# Mutating a minibinder against an archaeal Archease domain-containing protein

Target sequence: MRKTNMKNQYTFLDHTADVLFQATAKTIEELFRQAGLATFATMTDLETVGTTEKRKFTITANTIEYLLFDFLDELLMFKDSEILFFSDFKINIQKTEEEKFQLNAVCFGEPVTEGKHDRKLDVKAITLHLFEVKEVKDGWSCQVLLDI

Starting binder sequence: MLEKMIKDLQKVLSALDEQARALKDRSADTFKKFVEAKKKYPGSPVVEKAVDDYLAGYKEANSKLTGQQFAVFEAIKKLEAELAAQ

Co-folded model of the target and the binder:
């Protein structure tokens, strides 16, 4: 009867002008991790990005969709304001007493370095076009369109 | 009627997306200049404060715009749910 086993992964989908990805995961925290990885995989080869720097932040939002959007948007803020690429994340998400969601993130990466990191596509913004986060059987799914 | 409302709100969301992109484009240019200043004057408390003050202002403006984007996005989702229930 049970035939599917949700995978923790992201996949790029066809789109004419921007970069669309889908991610799936067994937990909401891993879904966010996969979405962060997809965002930076758009911009560089993740395997070339070391983990010598870390950045921490906390965000709160009324919905999981808002929380994911703000999470990805905060990552872009670090990329632009500190010229960093991230290659891994540790994420905790909890529901507060006010029925909001709080995310604590530790992001691992390093400064963007010419000659070490191939630059692919720069992600300019996270968009709400085609944006979706769904709880599904045995896990979570999201879809995000990245403005390049 | 619901389909027309959804389409009209999608145009509003697209206009807000353009505003969000414009804000990010301007701030990316300014961040680049601040990164250059930090390299030239490493450890300067005056430069660090200027960077921190700009970042705080950017976060405030971006949060307000994001809130507007989500208000429209949520309205569209509500109308889509109403349409599916017909």
């Amino acid at each position: 009867m049970r035939k599917t086993n949700m995978k923790n992964q992201y996949t790029f989908l066809d789109h004419t002008a921007d970069v669309l990805f889908q991610a799936t995961a067994k937990t909401i925290e891993e879904l966010f991790r996969q979405a962060g990885l997809a965002t930076f995989a758009t911009m560089t080869d993740l395997e070339t990005v070391g983990t010598t720097e870390k950045r921490k932040f906390t965000i709160t939002a009324n919905t999981i969709e808002y929380l994911l959007f703000d999470f990805l948007d905060e990552l872009l803020m670090f990329k632009d304001s500190e010229i960093l690429f991230f290659s891994d994340f540790k994420i905790n998400i909890q529901k507060t007493e006010e029925e909001k969601f709080q995310l604590n993130a530790v992001c691992f990466g390093e400064p963007v370095t010419e000659g070490k990191h191939d630059r692919k596509l720069d992600v300019k913004a996270i968009t709400l076009h085609l944006f979706e986060v769904k709880e599904v059987k045995d896990g979570w799914s999201c879809q995000v369109l990245l403005d390049i | 009627m619901l389909e027309k409302m959804i389409k009209d709100l999608q145009k509003v969301l697209s206009a807000l997306d353009e505003q969000a992109r414009a804000l990010k484009d301007r701030s990316a240019d300014t961040f680049k200049k601040f990164v250059e200043a930090k390299k030239k004057y490493p450890g300067s408390p005056v430069v660090e404060k200027a960077v921190d003050d700009y970042l705080a202002g950017y976060k405030e403006a971006n949060s307000k715009l994001t809130g507007q984007q989500f208000a429209v996005f949520e309205a569209i989702k509500k109308l889509e749910a109403e349409l599916a229930a017909q």

All structures and mutation effects described here are computed predictions, not measurements.

## 1. F31H/K59Y

Binder Phe31 rests against target Asp80 and Ser81, while binder Lys59 forms a salt bridge with target Glu74 and touches Met77. Where is F31H/K59Y predicted to land relative to the starting design?

Far below it, so the start remains the working design. His31 meets target Met77 and Ser81, Tyr59 trades the salt bridge for a hydrogen bond, and binder Val35 and Leu55 lose their contacts. Poorer hydrophobic packing, the lost charge or both could be responsible.

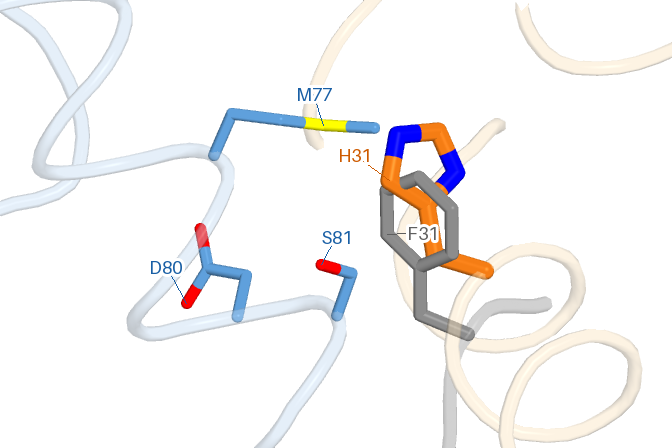
F31H near target Met77, Asp80 and Ser81, with the old side chain gray, the new one orange and target residues blue. Here and below, any dashes link polar atoms that lie close in one sampled model; a bond that most other predictions lack is treated as absent in the text.

## 2. K24T

Binder Lys24 pairs with target Asp73 and touches Ala125. Is K24T good or bad for predicted binding?

Bad, and it is dropped. Thr24 hydrogen-bonds to the backbone of target Lys124, which in this setting apparently cannot make up for the lost salt bridge.

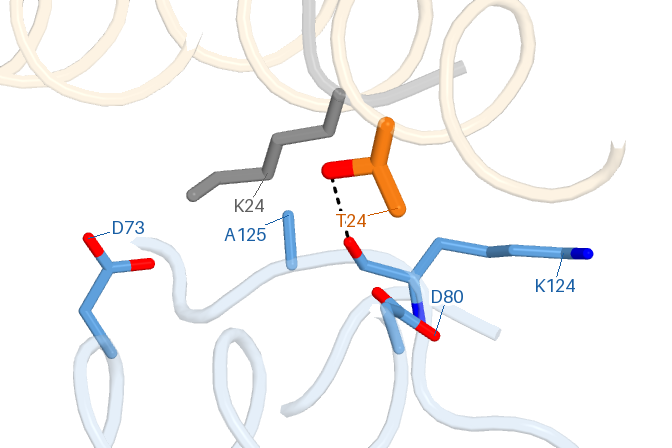
K24T among target Asp73, Asp80, Lys124 and Ala125.

## 3. T66I

Binder Thr66 lies against target Tyr66 and Phe69. How does T66I affect modelled recognition of the target?

Recognition looks essentially the same, so Thr66 stays. Isoleucine keeps both aromatic contacts and reaches target Asp73, suggesting that either branched side chain fits.

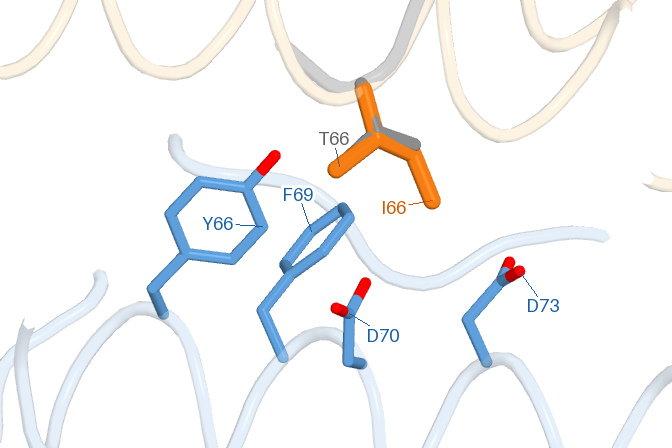
T66I beside target Tyr66, Phe69 and Asp73.

## 4. K59H/T66I/F70H

Along the binder's second helix, Lys59 pairs with target Glu74, Thr66 touches target Tyr66 and Phe69, and Phe70 contacts both rings plus target Glu65 and Leu128. Would K59H/T66I/F70H be expected to disrupt binding?

Yes, severely, and it is discarded. The complex cannot be modelled reliably, so contacts offer no explanation. Since T66I alone is neutral, suspicion falls on one or both histidines.

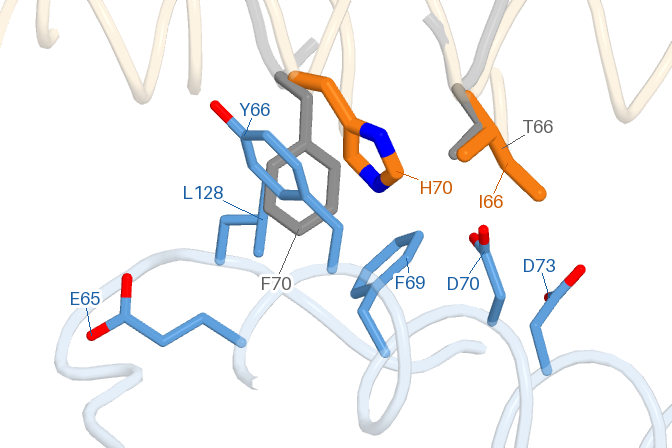
F70H and T66I with target Glu65, Tyr66, Phe69 and Leu128.

## 5. A28L/K59R

Binder Ala28 has no consistent partner, while Lys59 contacts target Glu74 and Met77. With A28L/K59R, is predicted binding tightened or loosened?

Seemingly neither, and the working design stands. Arg59 preserves the salt bridge and Leu28 reaches target Asp80, but binder Lys24 loses its contacts. Gains and losses may cancel.

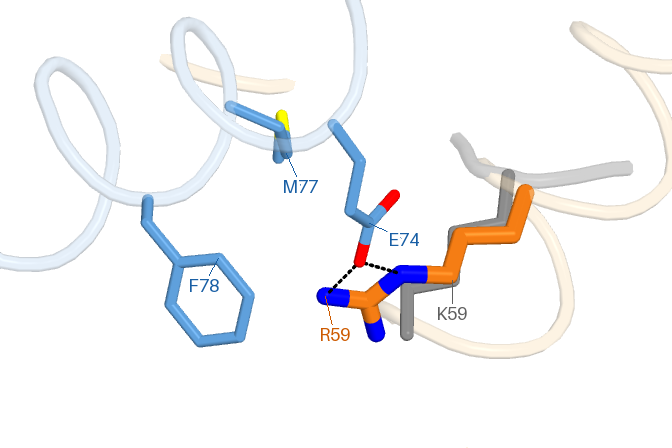
K59R near target Glu74, Met77 and Phe78.

## 6. F73W

Binder Phe73 sits against target Leu128 and Phe131. Would F73W be a gain or a loss for computed binding?

Neither one, so it is not adopted here. Tryptophan keeps those contacts, adds target Glu65 and hydrogen-bonds to the backbone of target Leu128. Binder Lys77 loses its salt bridge to Glu65, perhaps offsetting the benefit.

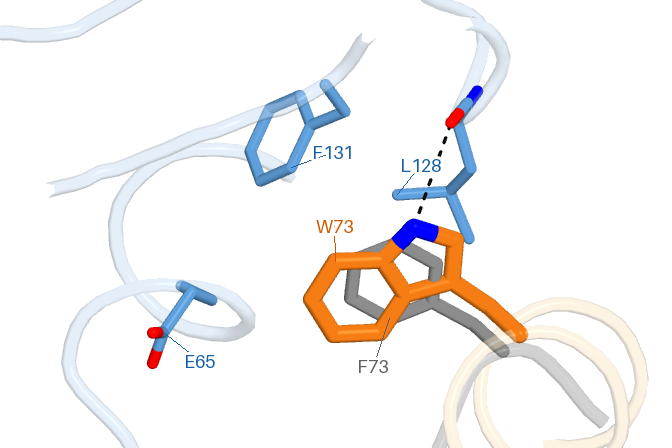
F73W with target Glu65, Leu128 and Phe131.

## 7. F31N

Binder Phe31 covers target Asp80 and Ser81. Where does the prediction place F31N relative to the working design?

Below it, so Phe31 stays. Asn31 only grazes target Met77 and Ser81, and binder Val35 and Leu55 again lose contact. A bulky hydrophobic ring probably helps seat this end of the binder.

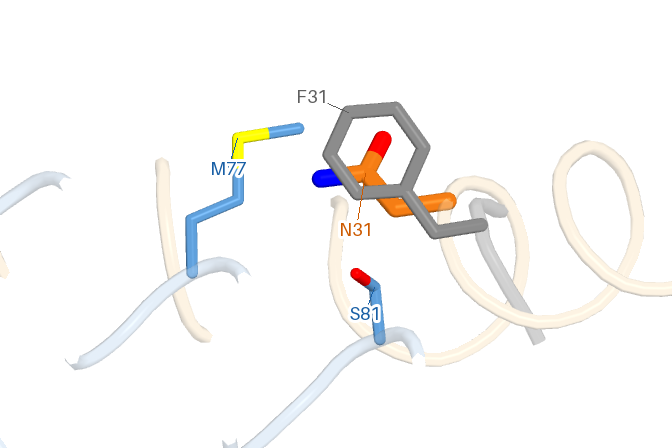
F31N near target Met77 and Ser81, with the old binder superimposed on the new pose.

## 8. L13V

Binder Leu13 leans on target Leu128. Is L13V expected to be good or bad for binding?

Bad, and leucine is retained. Valine is also hydrophobic but scarcely reaches Leu128, so length seems to matter.

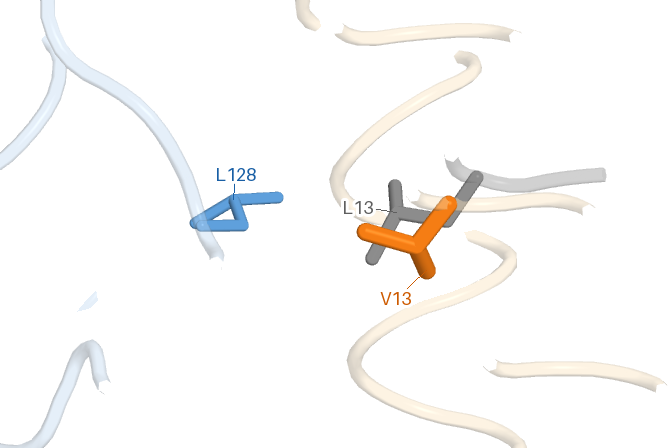
L13V opposite target Leu128.

## 9. A20M/G67E/F73W

Binder Ala20 has no steady partner, the Gly67 backbone hydrogen-bonds to target Tyr66, and Phe73 touches target Leu128 and Phe131. What does A20M/G67E/F73W do to predicted recognition?

Recognition improves, and this becomes the working design. Met20 brushes target Ala125, Glu67 brushes target Tyr66, and Trp73 bonds to the backbone of target Leu128. Binder Leu13, Ser14 and Asp17 also engage target His129. No single mutation can be credited: F73W alone is neutral, and the same His129 contacts appear in trial 1.

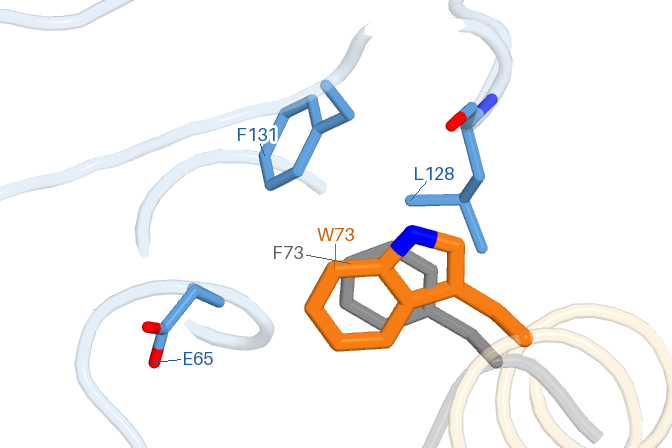
F73W beside target Glu65, Leu128 and Phe131.

## 10. F70K

Binder Phe70 nestles among target Glu65, Tyr66, Phe69 and Leu128. Would F70K disrupt modelled binding?

No, it is predicted to enhance binding and joins the working design. Lys70 still lies along both target rings and adds a salt bridge to target Asp70. Its long hydrocarbon stem and charged tip plausibly suit an aromatic patch bordered by acid. Meanwhile, binder Lys24 switches from target Asp73 to Asp80.

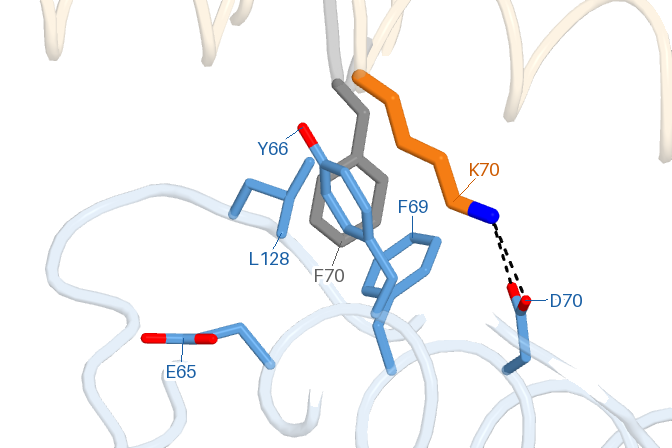
F70K among target Glu65, Tyr66, Phe69, Asp70 and Leu128.

## 11. T66I

Binder Thr66 now touches only target Phe69. Does T66I tighten or loosen predicted binding in this setting?

Neither, by the look of it, and threonine remains. Isoleucine again reaches target Asp73, while binder Lys70 loses contact with target Phe69. The extra bulk seems to bring no net benefit.

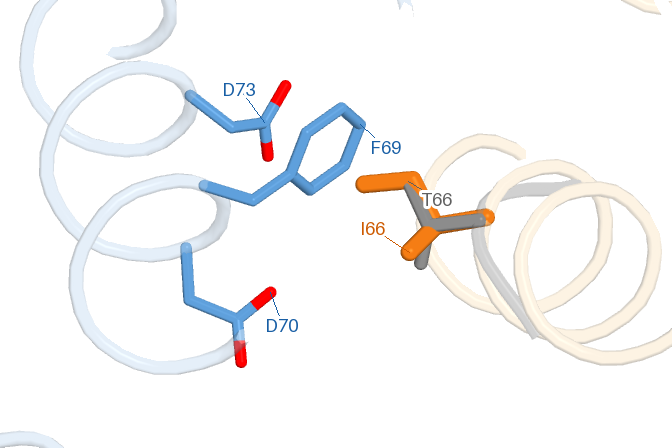
T66I near target Phe69, Asp70 and Asp73.

## 12. R21H/K24T

Binder Arg21 pairs with target Asp147 and bonds to the Ile148 backbone, but sits near the target's positive Lys124. Binder Lys24 engages target Asp80 and the Lys124 backbone. Would R21H/K24T be a gain or a loss for predicted binding?

A gain, and both mutations are carried forward. His21 hydrogen-bonds to Asp147, Thr24 keeps the backbone bond, and both pack against Lys124. Less positive charge beside that lysine may relieve repulsion. Because K24T alone hurts in trial 2, its effect seems to depend on its surroundings.

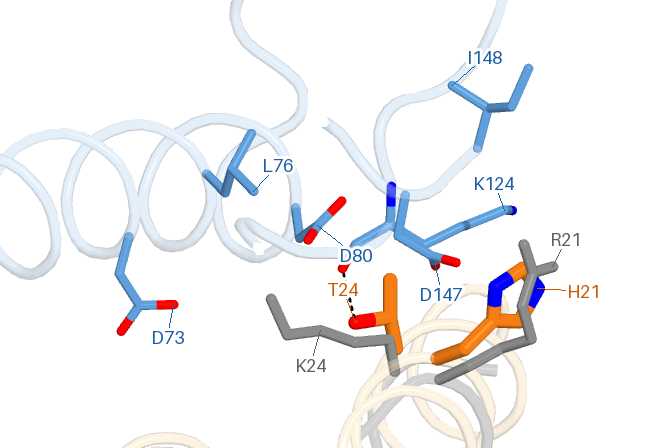
R21H/K24T around target Asp80, Lys124, Asp147 and Ile148.

## 13. L13E/L55K

Binder Leu13 contacts target Leu128 and His129, while Leu55 just grazes target Ser81. Where is L13E/L55K computed to fall relative to the working design?

Below it, so neither mutation is kept. Lys55 gains a salt bridge to target Glu82. Glu13 bonds to target His129 but leaves Leu128, and binder Ser14 loses its hydrogen bond. Lost packing on Leu128 would fit trial 8, though L55K may contribute.

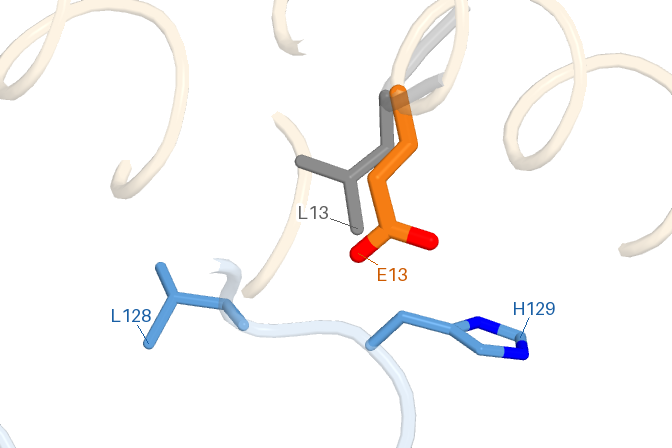
L13E beside target Leu128 and His129.

## 14. M20L/K59E

Binder Met20 now rests on target Ala125, and Lys59 on target Met77. Is M20L/K59E good or bad for modelled binding?

Very bad, and the working design is unchanged. No dependable bound arrangement emerges to explain why. Glu59 might repel target Glu74, but an effect of M20L cannot be excluded.

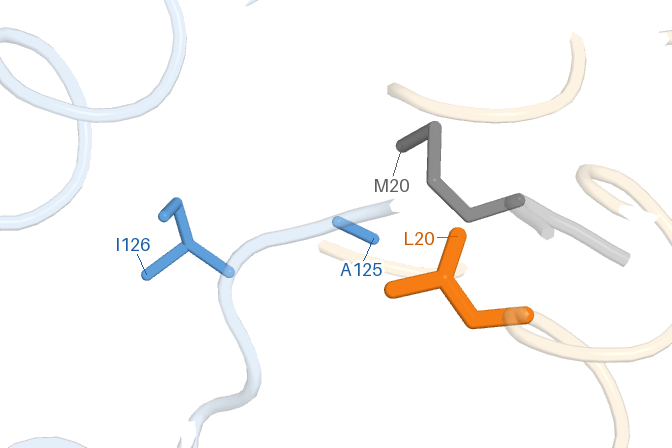
M20L with target Ala125 and Ile126.

## 15. H21R/K70F

Binder His21 contacts target Lys124 and Asp147, while Lys70 engages target Tyr66, Phe69 and Asp70. How is H21R/K70F expected to affect recognition?

Predicted recognition suffers greatly, and both reversions are dropped. Arg21 regains its salt bridge, but Phe70 cannot pair with target Asp70, and binder Met20, Thr24 and Trp73 each lose some packing. Trial 10 suggests that removing Lys70 explains at least part of the decline.

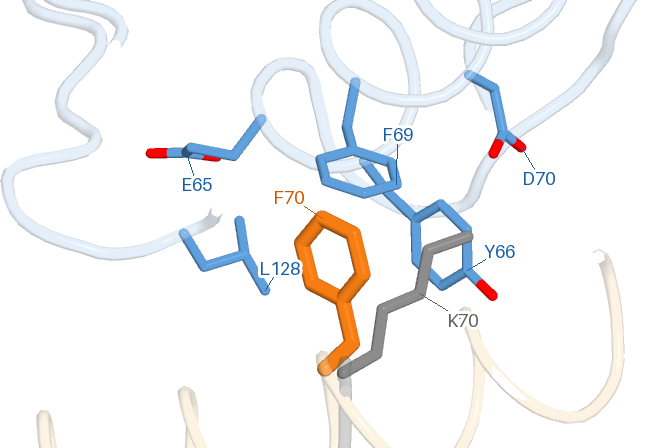
K70F among target Glu65, Tyr66, Phe69, Asp70 and Leu128.

## 16. H21R/T24V/E74T

Binder His21 hydrogen-bonds to target Asp147, Thr24 to the backbone of target Lys124, and the binder's own Glu74 to target Tyr66. Would H21R/T24V/E74T disrupt predicted binding?

No, it looks undisturbed, and the working design stays. Arg21 pairs with Asp147, Val24 makes only glancing contacts, and Thr74 keeps the bond to Tyr66. Arginine is tolerated in this combination, which further implicates K70F in trial 15.

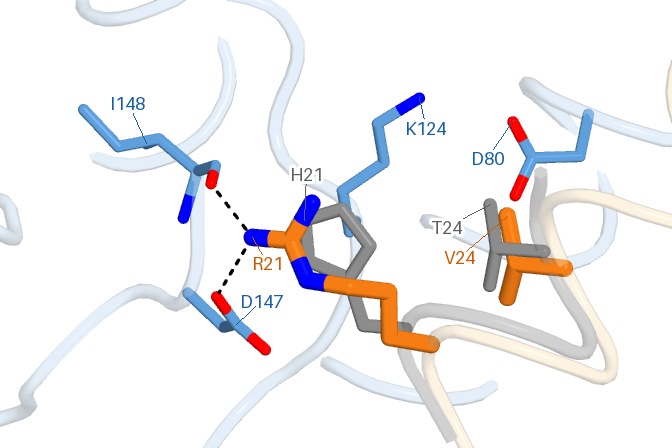
H21R and T24V near target Asp80, Lys124, Asp147 and Ile148.

## What the target wants

The best design comes from trial 12. It carries A20M/R21H/K24T/G67E/F70K/F73W and is predicted to bind far better than the start.

Final binder sequence: MLEKMIKDLQKVLSALDEQMHALTDRSADTFKKFVEAKKKYPGSPVVEKAVDDYLAGYKEANSKLTEQQKAVWEAIKKLEAELAAQ

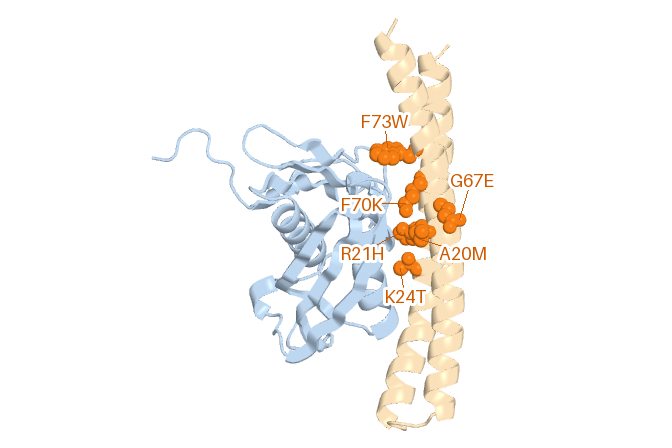
The final complex, with the target pale blue, the binder pale orange and side chains that differ from the start as orange spheres.

On the binder's first helix, the predictions favor hydrophobic side chains at both ends of the contact surface: Leu13, long enough to reach target Leu128, and Phe31 over target Asp80 and Ser81. Between them, binder Ser14 and Asp17 hydrogen-bond to target His129, and Met20 covers target Ala125. Beside target Lys124 and Asp147, the binder's polar His21 and Thr24 are favored as a pair over arginine and lysine.

On the second helix, the clearest preference is for Lys70, which combines packing against aromatic rings with a salt bridge to target Asp70. Binder Trp73 supplies a broad ring and a hydrogen bond at target Leu128, though it improves nothing alone. Binder position 66 accepts threonine or isoleucine.

The predictions argue against smaller or polar side chains at binder positions 13 and 31, and against returning to phenylalanine at 70. They also suggest keeping position 59 positive: every variant without lysine or arginine there fares far worse, although each carries other mutations too.